User: The target is a HicB family antitoxin from a type II toxin-antitoxin system: MAKYKEFRVVLERQPDDGYAVYVPELPGCISQGDTRAEAMKNIKEAIELYLSDLTKEELGSLRNRVSIATAKVSALA
The starting antibody Fv is: VH: EVQLQESGPGLVKPSQSLSLTCTVTGYSISRGYYWNWLRQLPGNKLEWMGYINSRGQYFYNPSLKRRISITRDTSKNQFFLQLNSVTTEDTATYYCARMYIGFIIYMDYWGQGTSVTVSS VL: DIQMTQTTSSLSASLGDRVTISCRASQDIDNYFNWYQQKPDGTVKLLIYYASNLQSGVPSRFSGSGSGTDYSLTISNLDQDDIATYFCQQTLKYPPTFGGGTKLEIK

Co-folded model of the target and the binder:
Amino acid sequence: MAKYKEFRVVLERQPDDGYAVYVPELPGCISQGDTRAEAMKNIKEAIELYLSDLTKEELGSLRNRVSIATAKVSALA
Amino acid sequence: EVQLQESGPGLVKPSQSLSLTCTVTGYSISRGYYWNWLRQLPGNKLEWMGYINSRGQYFYNPSLKRRISITRDTSKNQFFLQLNSVTTEDTATYYCARMYIGFIIYMDYWGQGTSVTVSS
Amino acid sequence: DIQMTQTTSSLSASLGDRVTISCRASQDIDNYFNWYQQKPDGTVKLLIYYASNLQSGVPSRFSGSGSGTDYSLTISNLDQDDIATYFCQQTLKYPPTFGGGTKLEIK
Repeated sequence: MAKYKEFRVVLERQPDDGYAVYVPELPGCISQGDTRAEAMKNIKEAIELYLSDLTKEELGSLRNRVSIATAKVSALA
Repeated sequence: EVQLQESGPGLVKPSQSLSLTCTVTGYSISRGYYWNWLRQLPGNKLEWMGYINSRGQYFYNPSLKRRISITRDTSKNQFFLQLNSVTTEDTATYYCARMYIGFIIYMDYWGQGTSVTVSS
Repeated sequence: DIQMTQTTSSLSASLGDRVTISCRASQDIDNYFNWYQQKPDGTVKLLIYYASNLQSGVPSRFSGSGSGTDYSLTISNLDQDDIATYFCQQTLKYPPTFGGGTKLEIK
């Protein structure tokens, strides 16, 4: 069975109500679509291509490139 | 050695479509990299228009998204620009370029450029 | 969009001089930054990528420096072949954007 890796993506609504999608872990990996579902399908294919083009050194460093955390902040009055 | 060459009509009338071809030699456009169109407007204003990648997915500059189409023919190793409903503001020198996208990002091979005038 | 500004649009210098061309980004671009050379005939070459890396085949008298919002291209020992317009580019965010160019002339 193929192993899957999850990448977090950010969807940005565009002026024409479509979507651009980028991948914080993968600089320059982006896609677009007219609907949210289309944009998500397209980013999956873009990620696959991006990973296939990386050098072995880039692939080896991928796991430590980005982390996602939450921060607690004081409420402002 | 990778080479890119733009071709197409140099004169287009307003409201018509502009169509250009980029012919690539020395590398298969379906093997890797991102295949871009750019233009240089009057006043040295370089504008990225969009790309088609090696799997046929495209991404367009939001400023042009409603008028632009980038397609390819992998059997001829060519990719194409179509810009619809042109005006005199689309008068520019048009370039195709190959872009590497990884942890660093750059455009390493450019075509020679082709001048397109939009005029009555 | 990230705006790239080259405040010097034209620069005149003598053969053998050292010149520096500056470019400023409207926000921190974390070295996602390139320099391109456009010759008078319109042909374009990549010179410097990722702020300071010299592209293969480019003479070592070209160098790039800077970080954050401020970047520079330095040309040492200016040669006749360096007559061109130089463009900066950011690649941090789509659309990638270019500066307005700096035209170098030899007096």
How does it sit?

Expert: The prediction finds no reliable placement for it. All structures and binding effects here are calculated, not measured. Numbering is sequential along each chain. Antibody positions are marked HC (heavy chain) or LC (light chain), and unmarked residues are the target's.

User: What about HC Y to A at position 51, with LC Y to I at position 94?

Expert: Neither tyrosine has dependable contacts. The candidate underperforms in silico against the start, which remains the baseline. Its placement is also uncertain, so contacts cannot say why.

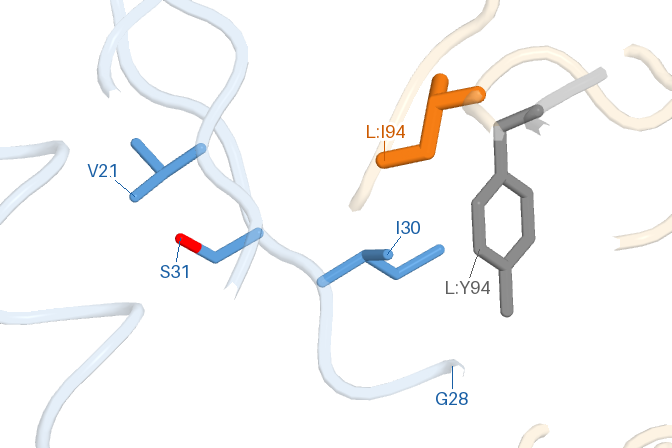
LC Y to I at position 94 near target G28, I30 and S31, with the old side chain gray, the new orange and the target blue. Throughout, dashed lines are the polar contacts of just the one model drawn; the description keeps to bonds found in a majority of the models.

User: HC R to K at position 55 and I to L at 101?

Expert: These loop residues have no established partners either. The modelled interaction gets weaker, though both mutations are conservative, and no trustworthy pose emerges.

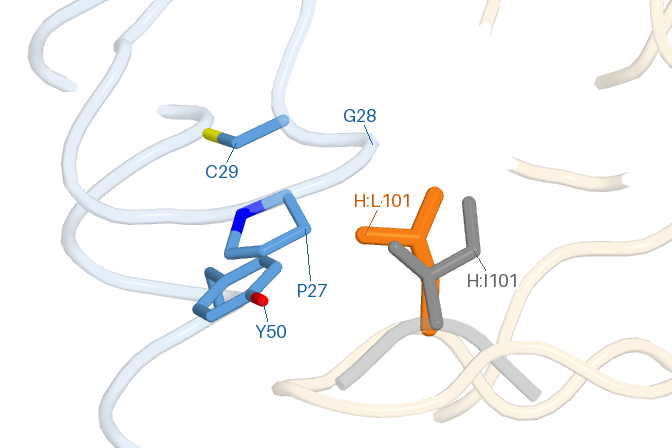
HC I to L at position 101, near target P27, G28 and Y50.

User: HC Y to F at position 34, plus LC Y to R at position 32?

Expert: Both tyrosines sit in CDR1 loops, with contacts unknown. The pair is computed to be unfavorable, and the docking remains too uncertain to interpret.

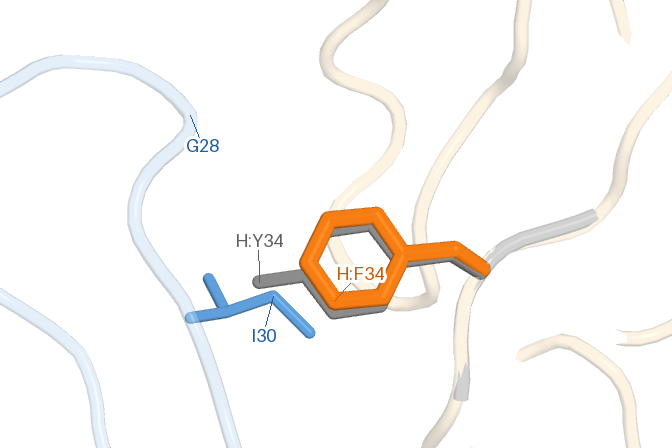
HC Y to F at position 34, near target G28 and I30, with the old binder overlaid on the new pose.

User: HC I to T at position 105, alone?

Expert: This CDR-H3 isoleucine has no defined partner. The calculation is essentially indifferent, the pose stays unresolved, and the baseline stands.

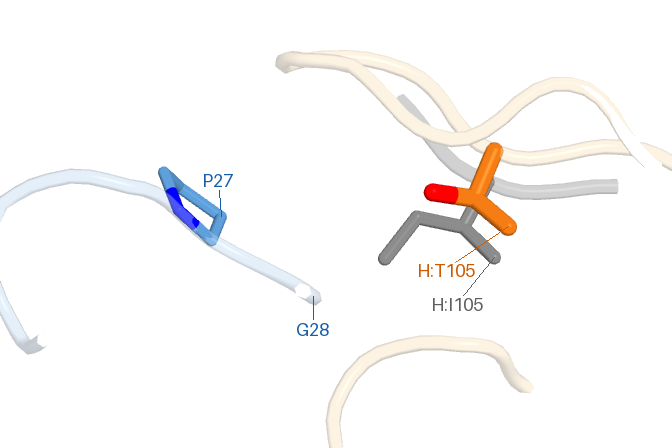
HC I to T at position 105, near target P27 and G28.

User: HC N to D at position 53, R to K at 55, F to G at 59 and G to L at 102?

Expert: None of these CDR-H2 and CDR-H3 residues has reliable contacts. The set is disfavored by the calculation, with no credible pose to single out a cause.

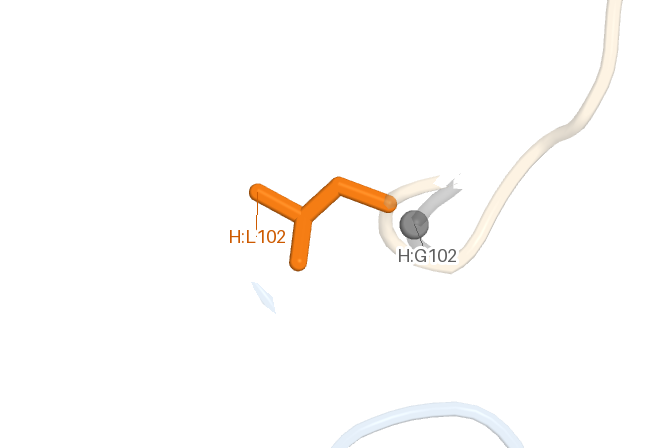
HC G to L at position 102, with the old binder overlaid on the new pose and no target residue close enough to draw.

User: HC I to V at position 105, with LC Y to H at position 32?

Expert: Their contacts are likewise undefined. This candidate underperforms in silico and is still not convincingly docked, leaving the reason open.

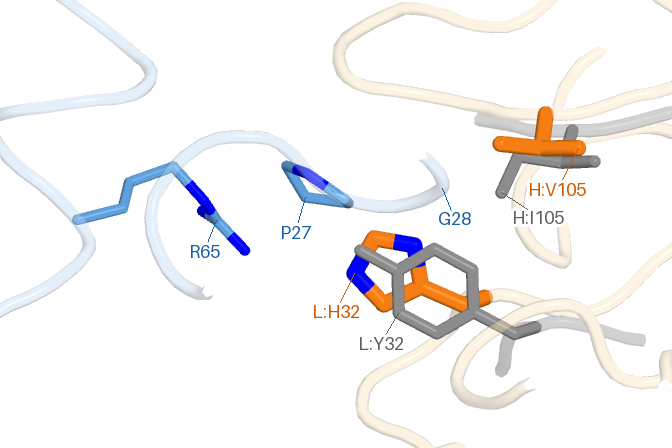
HC I to V at position 105 and LC Y to H at 32, with target P27, G28 and R65.

User: HC I to E at position 104?

Expert: The isoleucine, in CDR-H3, has no known contact. The modelled interaction gets stronger, making this the baseline. A pose emerges with the glutamate near E58. Like charges should repel, so that contact does not explain the gain.

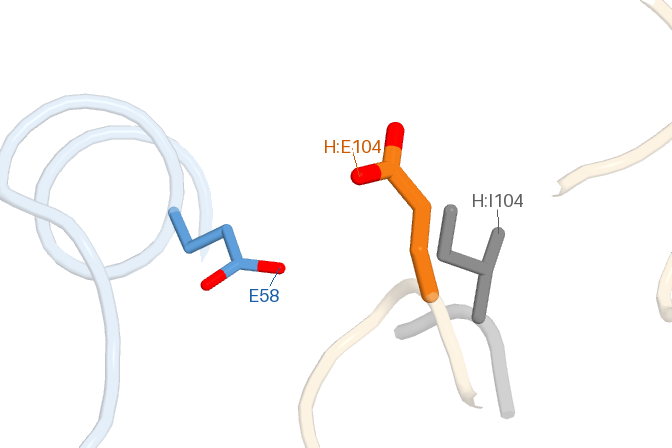
HC I to E at position 104, beside target E58.

User: HC F to L at position 59 and G to H at 102?

Expert: HC F59 rests on the strand residues I30 and Q32, while the HC G102 backbone hydrogen-bonds to Y50. The candidate outperforms in silico by a wide margin and becomes the baseline.

Leucine adds contact with S31. Histidine keeps the backbone bond, lies against D53 and L54, and bonds to the D53 backbone. Elsewhere, HC R55 trades its E48 salt bridge for a hydrogen bond to S52, and LC Y94 switches from the G28 backbone to Q32. Filling space that glycine leaves empty plausibly helps, but neither mutation is isolated.

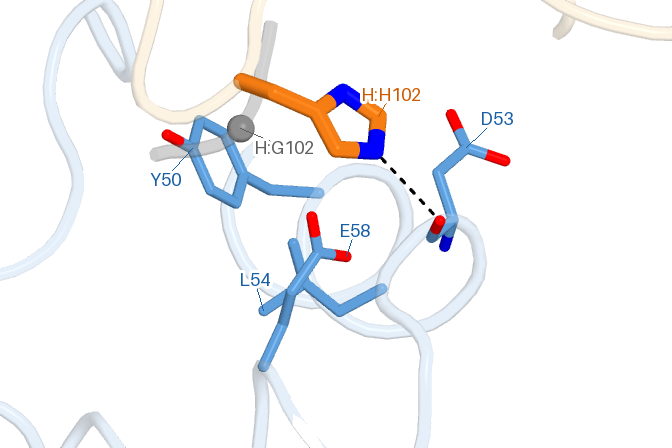
HC G to H at position 102, among target Y50, D53, L54 and E58.

User: HC Q to F at position 57?

Expert: The glutamine lies against E45 on a target helix. The mutation is computed to be strongly unfavorable. Phenylalanine still meets E45, but HC R55 loses its bond to S52. A ring that cannot hydrogen-bond is probably a poor neighbour for that carboxylate.

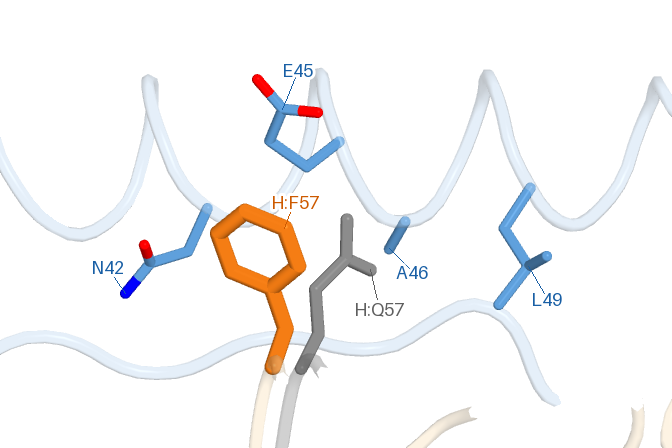
HC Q to F at position 57, near target N42, E45, A46 and L49.

User: HC R to K at position 55, L to Y at 59 and I to V at 101?

Expert: The arginine touches L49 and bonds to S52, the leucine covers I30 through Q32, and the isoleucine meets G28 and Y50. The computed result is about level, so the baseline stays. Tyrosine also reaches A20, but lysine drops S52, valine drops Y50, and LC Y94 loses its Q32 bond. Gains and losses may cancel.

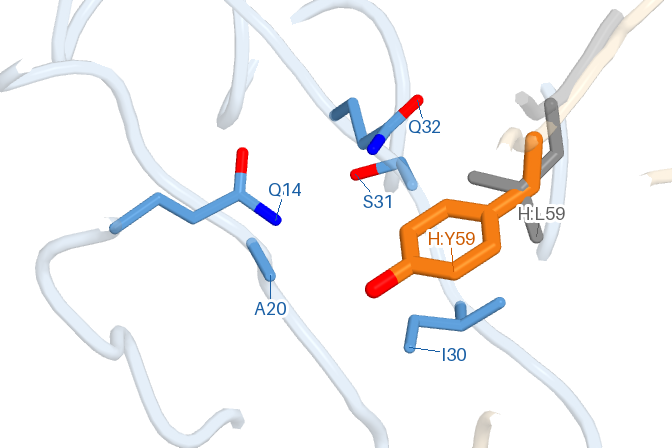
HC L to Y at position 59, near target A20, I30, S31 and Q32.

User: HC Y to I at position 100, with LC Y to F at both 32 and 94?

Expert: HC Y100 has no persistent contact, LC Y32 leans on P27, and LC Y94 touches I30 and bonds to Q32. The calculation favors the combination, and all three carry forward.

The phenylalanines keep P27 and I30, nonpolar partners that need no hydroxyl, although the Q32 bond goes. HC I100 stays clear of the target. HC H102 gives up its backbone-mediated bonds for hydrogen bonds to the D53 and E58 side chains, which may contribute.

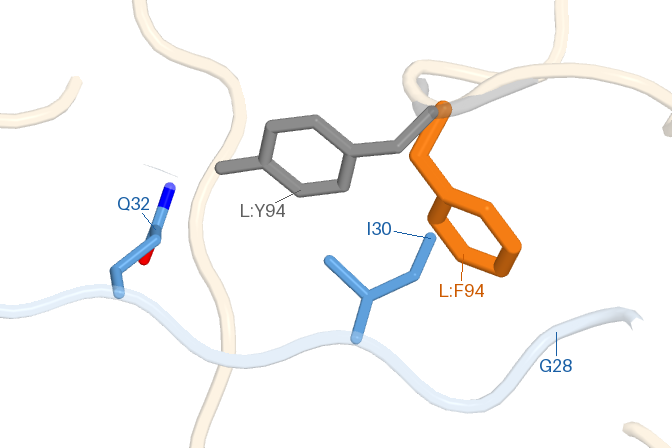
LC Y to F at position 94, near target G28, I30 and Q32.

User: HC L to V at position 59 and I to L at 101, plus LC F to V at position 32?

Expert: These touch I30 through Q32, G28 and Y50, and P27, respectively. The modelled interaction gets weaker. HC L101 keeps its partners, but HC V59 misses S31 and LC V32 leaves P27, suggesting the valines are too short. The salt bridge from HC K65 to D34 also disappears.

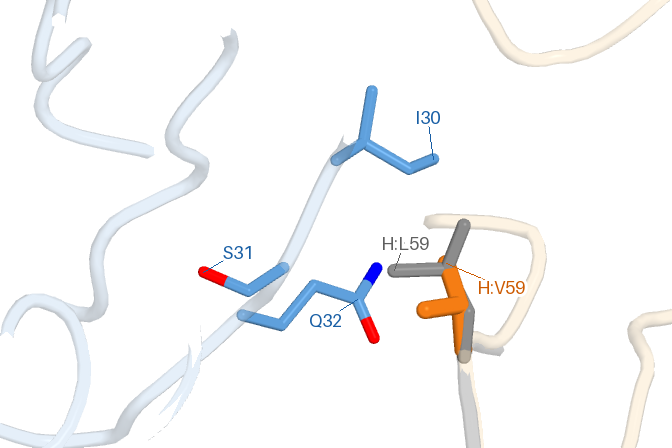
HC L to V at position 59, beside target I30, S31 and Q32.

User: HC R to M at position 55, again with LC F to V at position 32?

Expert: The arginine rests on L49 and the phenylalanine on P27. The candidate underperforms badly in silico and cannot be placed reliably. The previous candidate stays docked with the same valine, so suspicion falls on removing positive charge near an acidic helix, though that is not isolated.

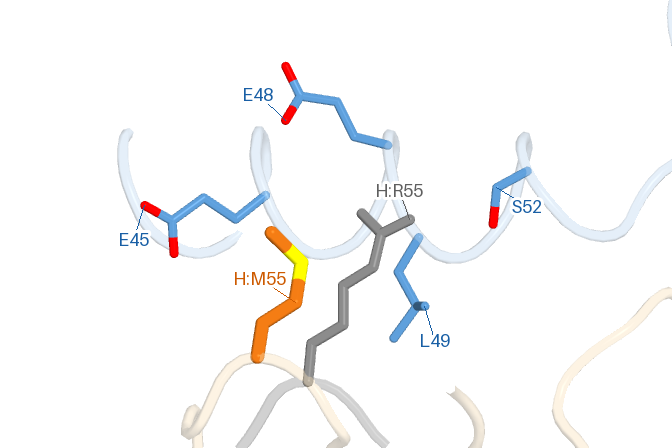
HC R to M at position 55, near target E45, E48, L49 and S52.

User: HC S to Y at position 54, Y to R at 60 and F to Y at 103?

Expert: HC S54 grazes L49. The backbones of HC Y60 and HC F103 bond to Q32 and Y50, respectively, and the phenylalanine ring meets L54, E58 and L62. The calculation strongly disfavors the set.

HC Y54 contacts L49 and bonds to D53, and HC R60 keeps the Q32 bond. However, HC Y103 shifts toward S61, losing Y50 and L54, and HC H102 loses its D53 bond. The added bulk may displace CDR-H3.

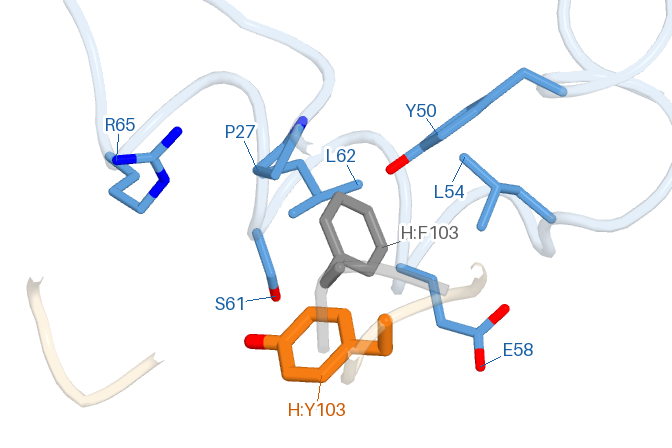
HC F to Y at position 103, near target Y50, L54, E58, S61 and L62.

User: HC L to F at position 59, H to R at 102 and I to V at 105, with LC F to W at position 94?

Expert: HC L59 covers I30 through Q32, HC H102 nestles against D53, L54 and E58, HC I105 meets P27 and G28, and LC F94 touches I30. The combination is computed to be unfavorable.

Phenylalanine keeps the strand contacts, tryptophan adds G28, and valine only brushes its partners. Arginine forms salt bridges to D53 and E58 but loses histidine's close packing, so fit may matter more than charge there.

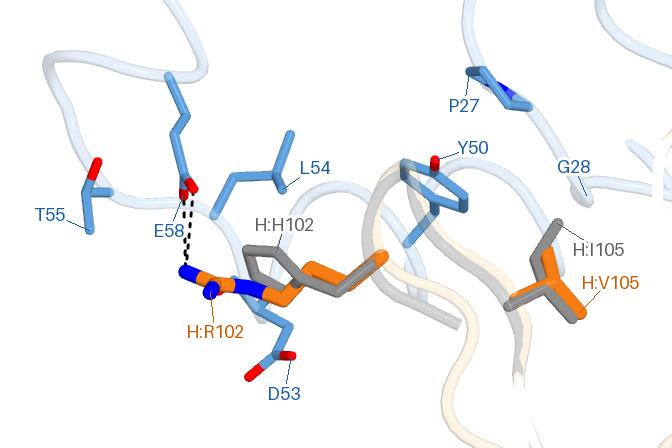
HC H to R at position 102 and I to V at 105, with target P27, G28, D53, L54 and E58.

User: HC R to S at position 31, N to D at 53, F to M at 103 and I to T at 105?

Expert: HC R31 has no lasting contact, and HC N53 touches L49. HC F103 bonds to Y50 and meets L54, E58 and L62, while HC I105 meets P27 and G28. The modelled interaction gets stronger, and all four join the baseline.

Serine stays out of contact, aspartate keeps L49, and threonine just skims G28. Flexible methionine retains Y50, E58 and L62. HC Q57 gains a bond to the N42 backbone, which may help, but the contacts do not clearly explain the improvement.

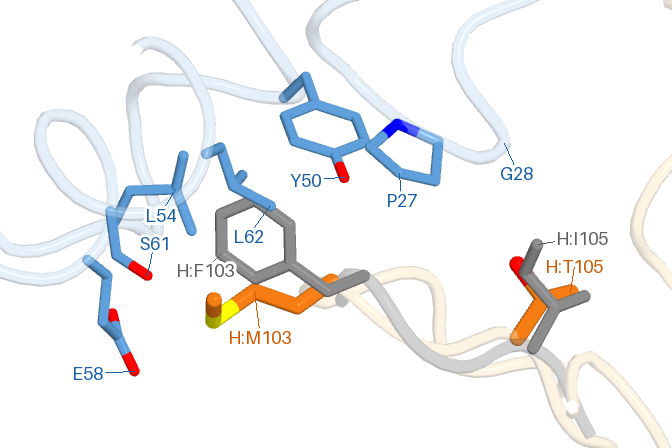
HC F to M at position 103 and I to T at 105, with target G28, Y50, E58 and L62.

User: HC Y to W at position 34, R to G at 55 and I to L at 101?

Expert: The tyrosine and arginine both contact L49, and the isoleucine meets G28 and Y50. The result is computed to be highly unfavorable, with no dependable pose left. Enlarging one neighbour of L49 while stripping away another plausibly spoils the fit.

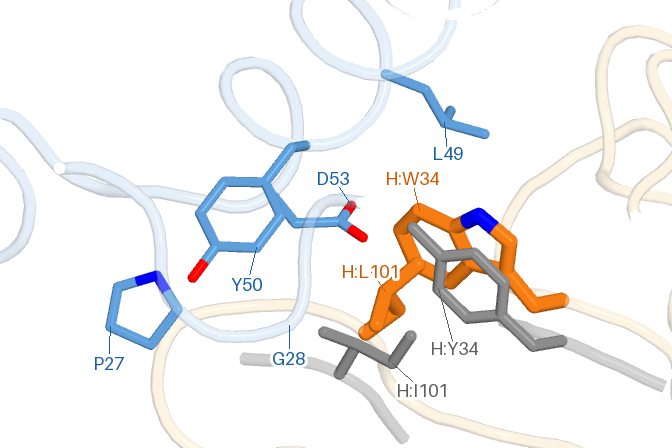
HC Y to W at position 34 and I to L at 101, with target G28, L49 and Y50.

User: HC Y to F at position 34 and L to S at 59, plus LC Y to D at position 50?

Expert: HC Y34 touches L49, HC L59 covers I30 through Q32, and LC Y50 brushes R65. The modelled interaction gets much weaker, and the placement becomes uncertain. Small, polar serine may leave I30 uncovered, although either other mutation could contribute.

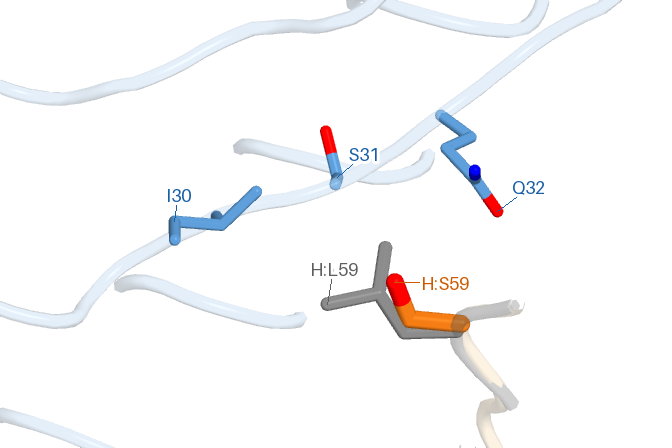
HC L to S at position 59, near target I30, S31 and Q32, with the variant overlaid on the earlier pose.

User: Which design comes out best, and what does this target want?

Expert: The baseline that adds HC S31, D53, M103 and T105 far outperforms the start in silico and has a confidently predicted interface: VH: EVQLQESGPGLVKPSQSLSLTCTVTGYSISSGYYWNWLRQLPGNKLEWMGYIDSRGQYLYNPSLKRRISITRDTSKNQFFLQLNSVTTEDTATYYCARMIIHMETYMDYWGQGTSVTVSS VL: DIQMTQTTSSLSASLGDRVTISCRASQDIDNFFNWYQQKPDGTVKLLIYYASNLQSGVPSRFSGSGSGTDYSLTISNLDQDDIATYFCQQTLKFPPTFGGGTKLEIK

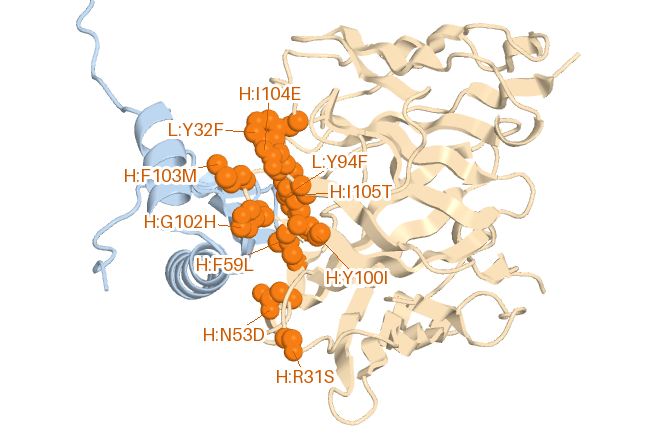
The final complex, with the target pale blue, the binder pale orange and side chains that differ from the start as orange spheres.

The predictions favor leucine or a similarly substantial hydrophobic residue at HC 59 over I30 through Q32, with the HC 60 backbone bonding to Q32. They favor HC Y34, D53 and R55 around L49, and polar HC Q57 bonding to N42 and E45. In CDR-H3, they favor isoleucine at HC 101 against G28 and Y50, histidine at HC 102 between D53 and E58, and nonpolar methionine at HC 103 against L62. HC E104 helps for unclear reasons. Phenylalanines at LC 32 and 94 cover P27 and I30, while framework HC K65 and R66 reach D34 and the D16 backbone.

The clearest thing to avoid is phenylalanine at HC 57. Uncharged residues at HC 55, small ones at HC 59 or LC 32, and tyrosines at HC 54 and 103 are also disfavored, though only ever alongside other mutations.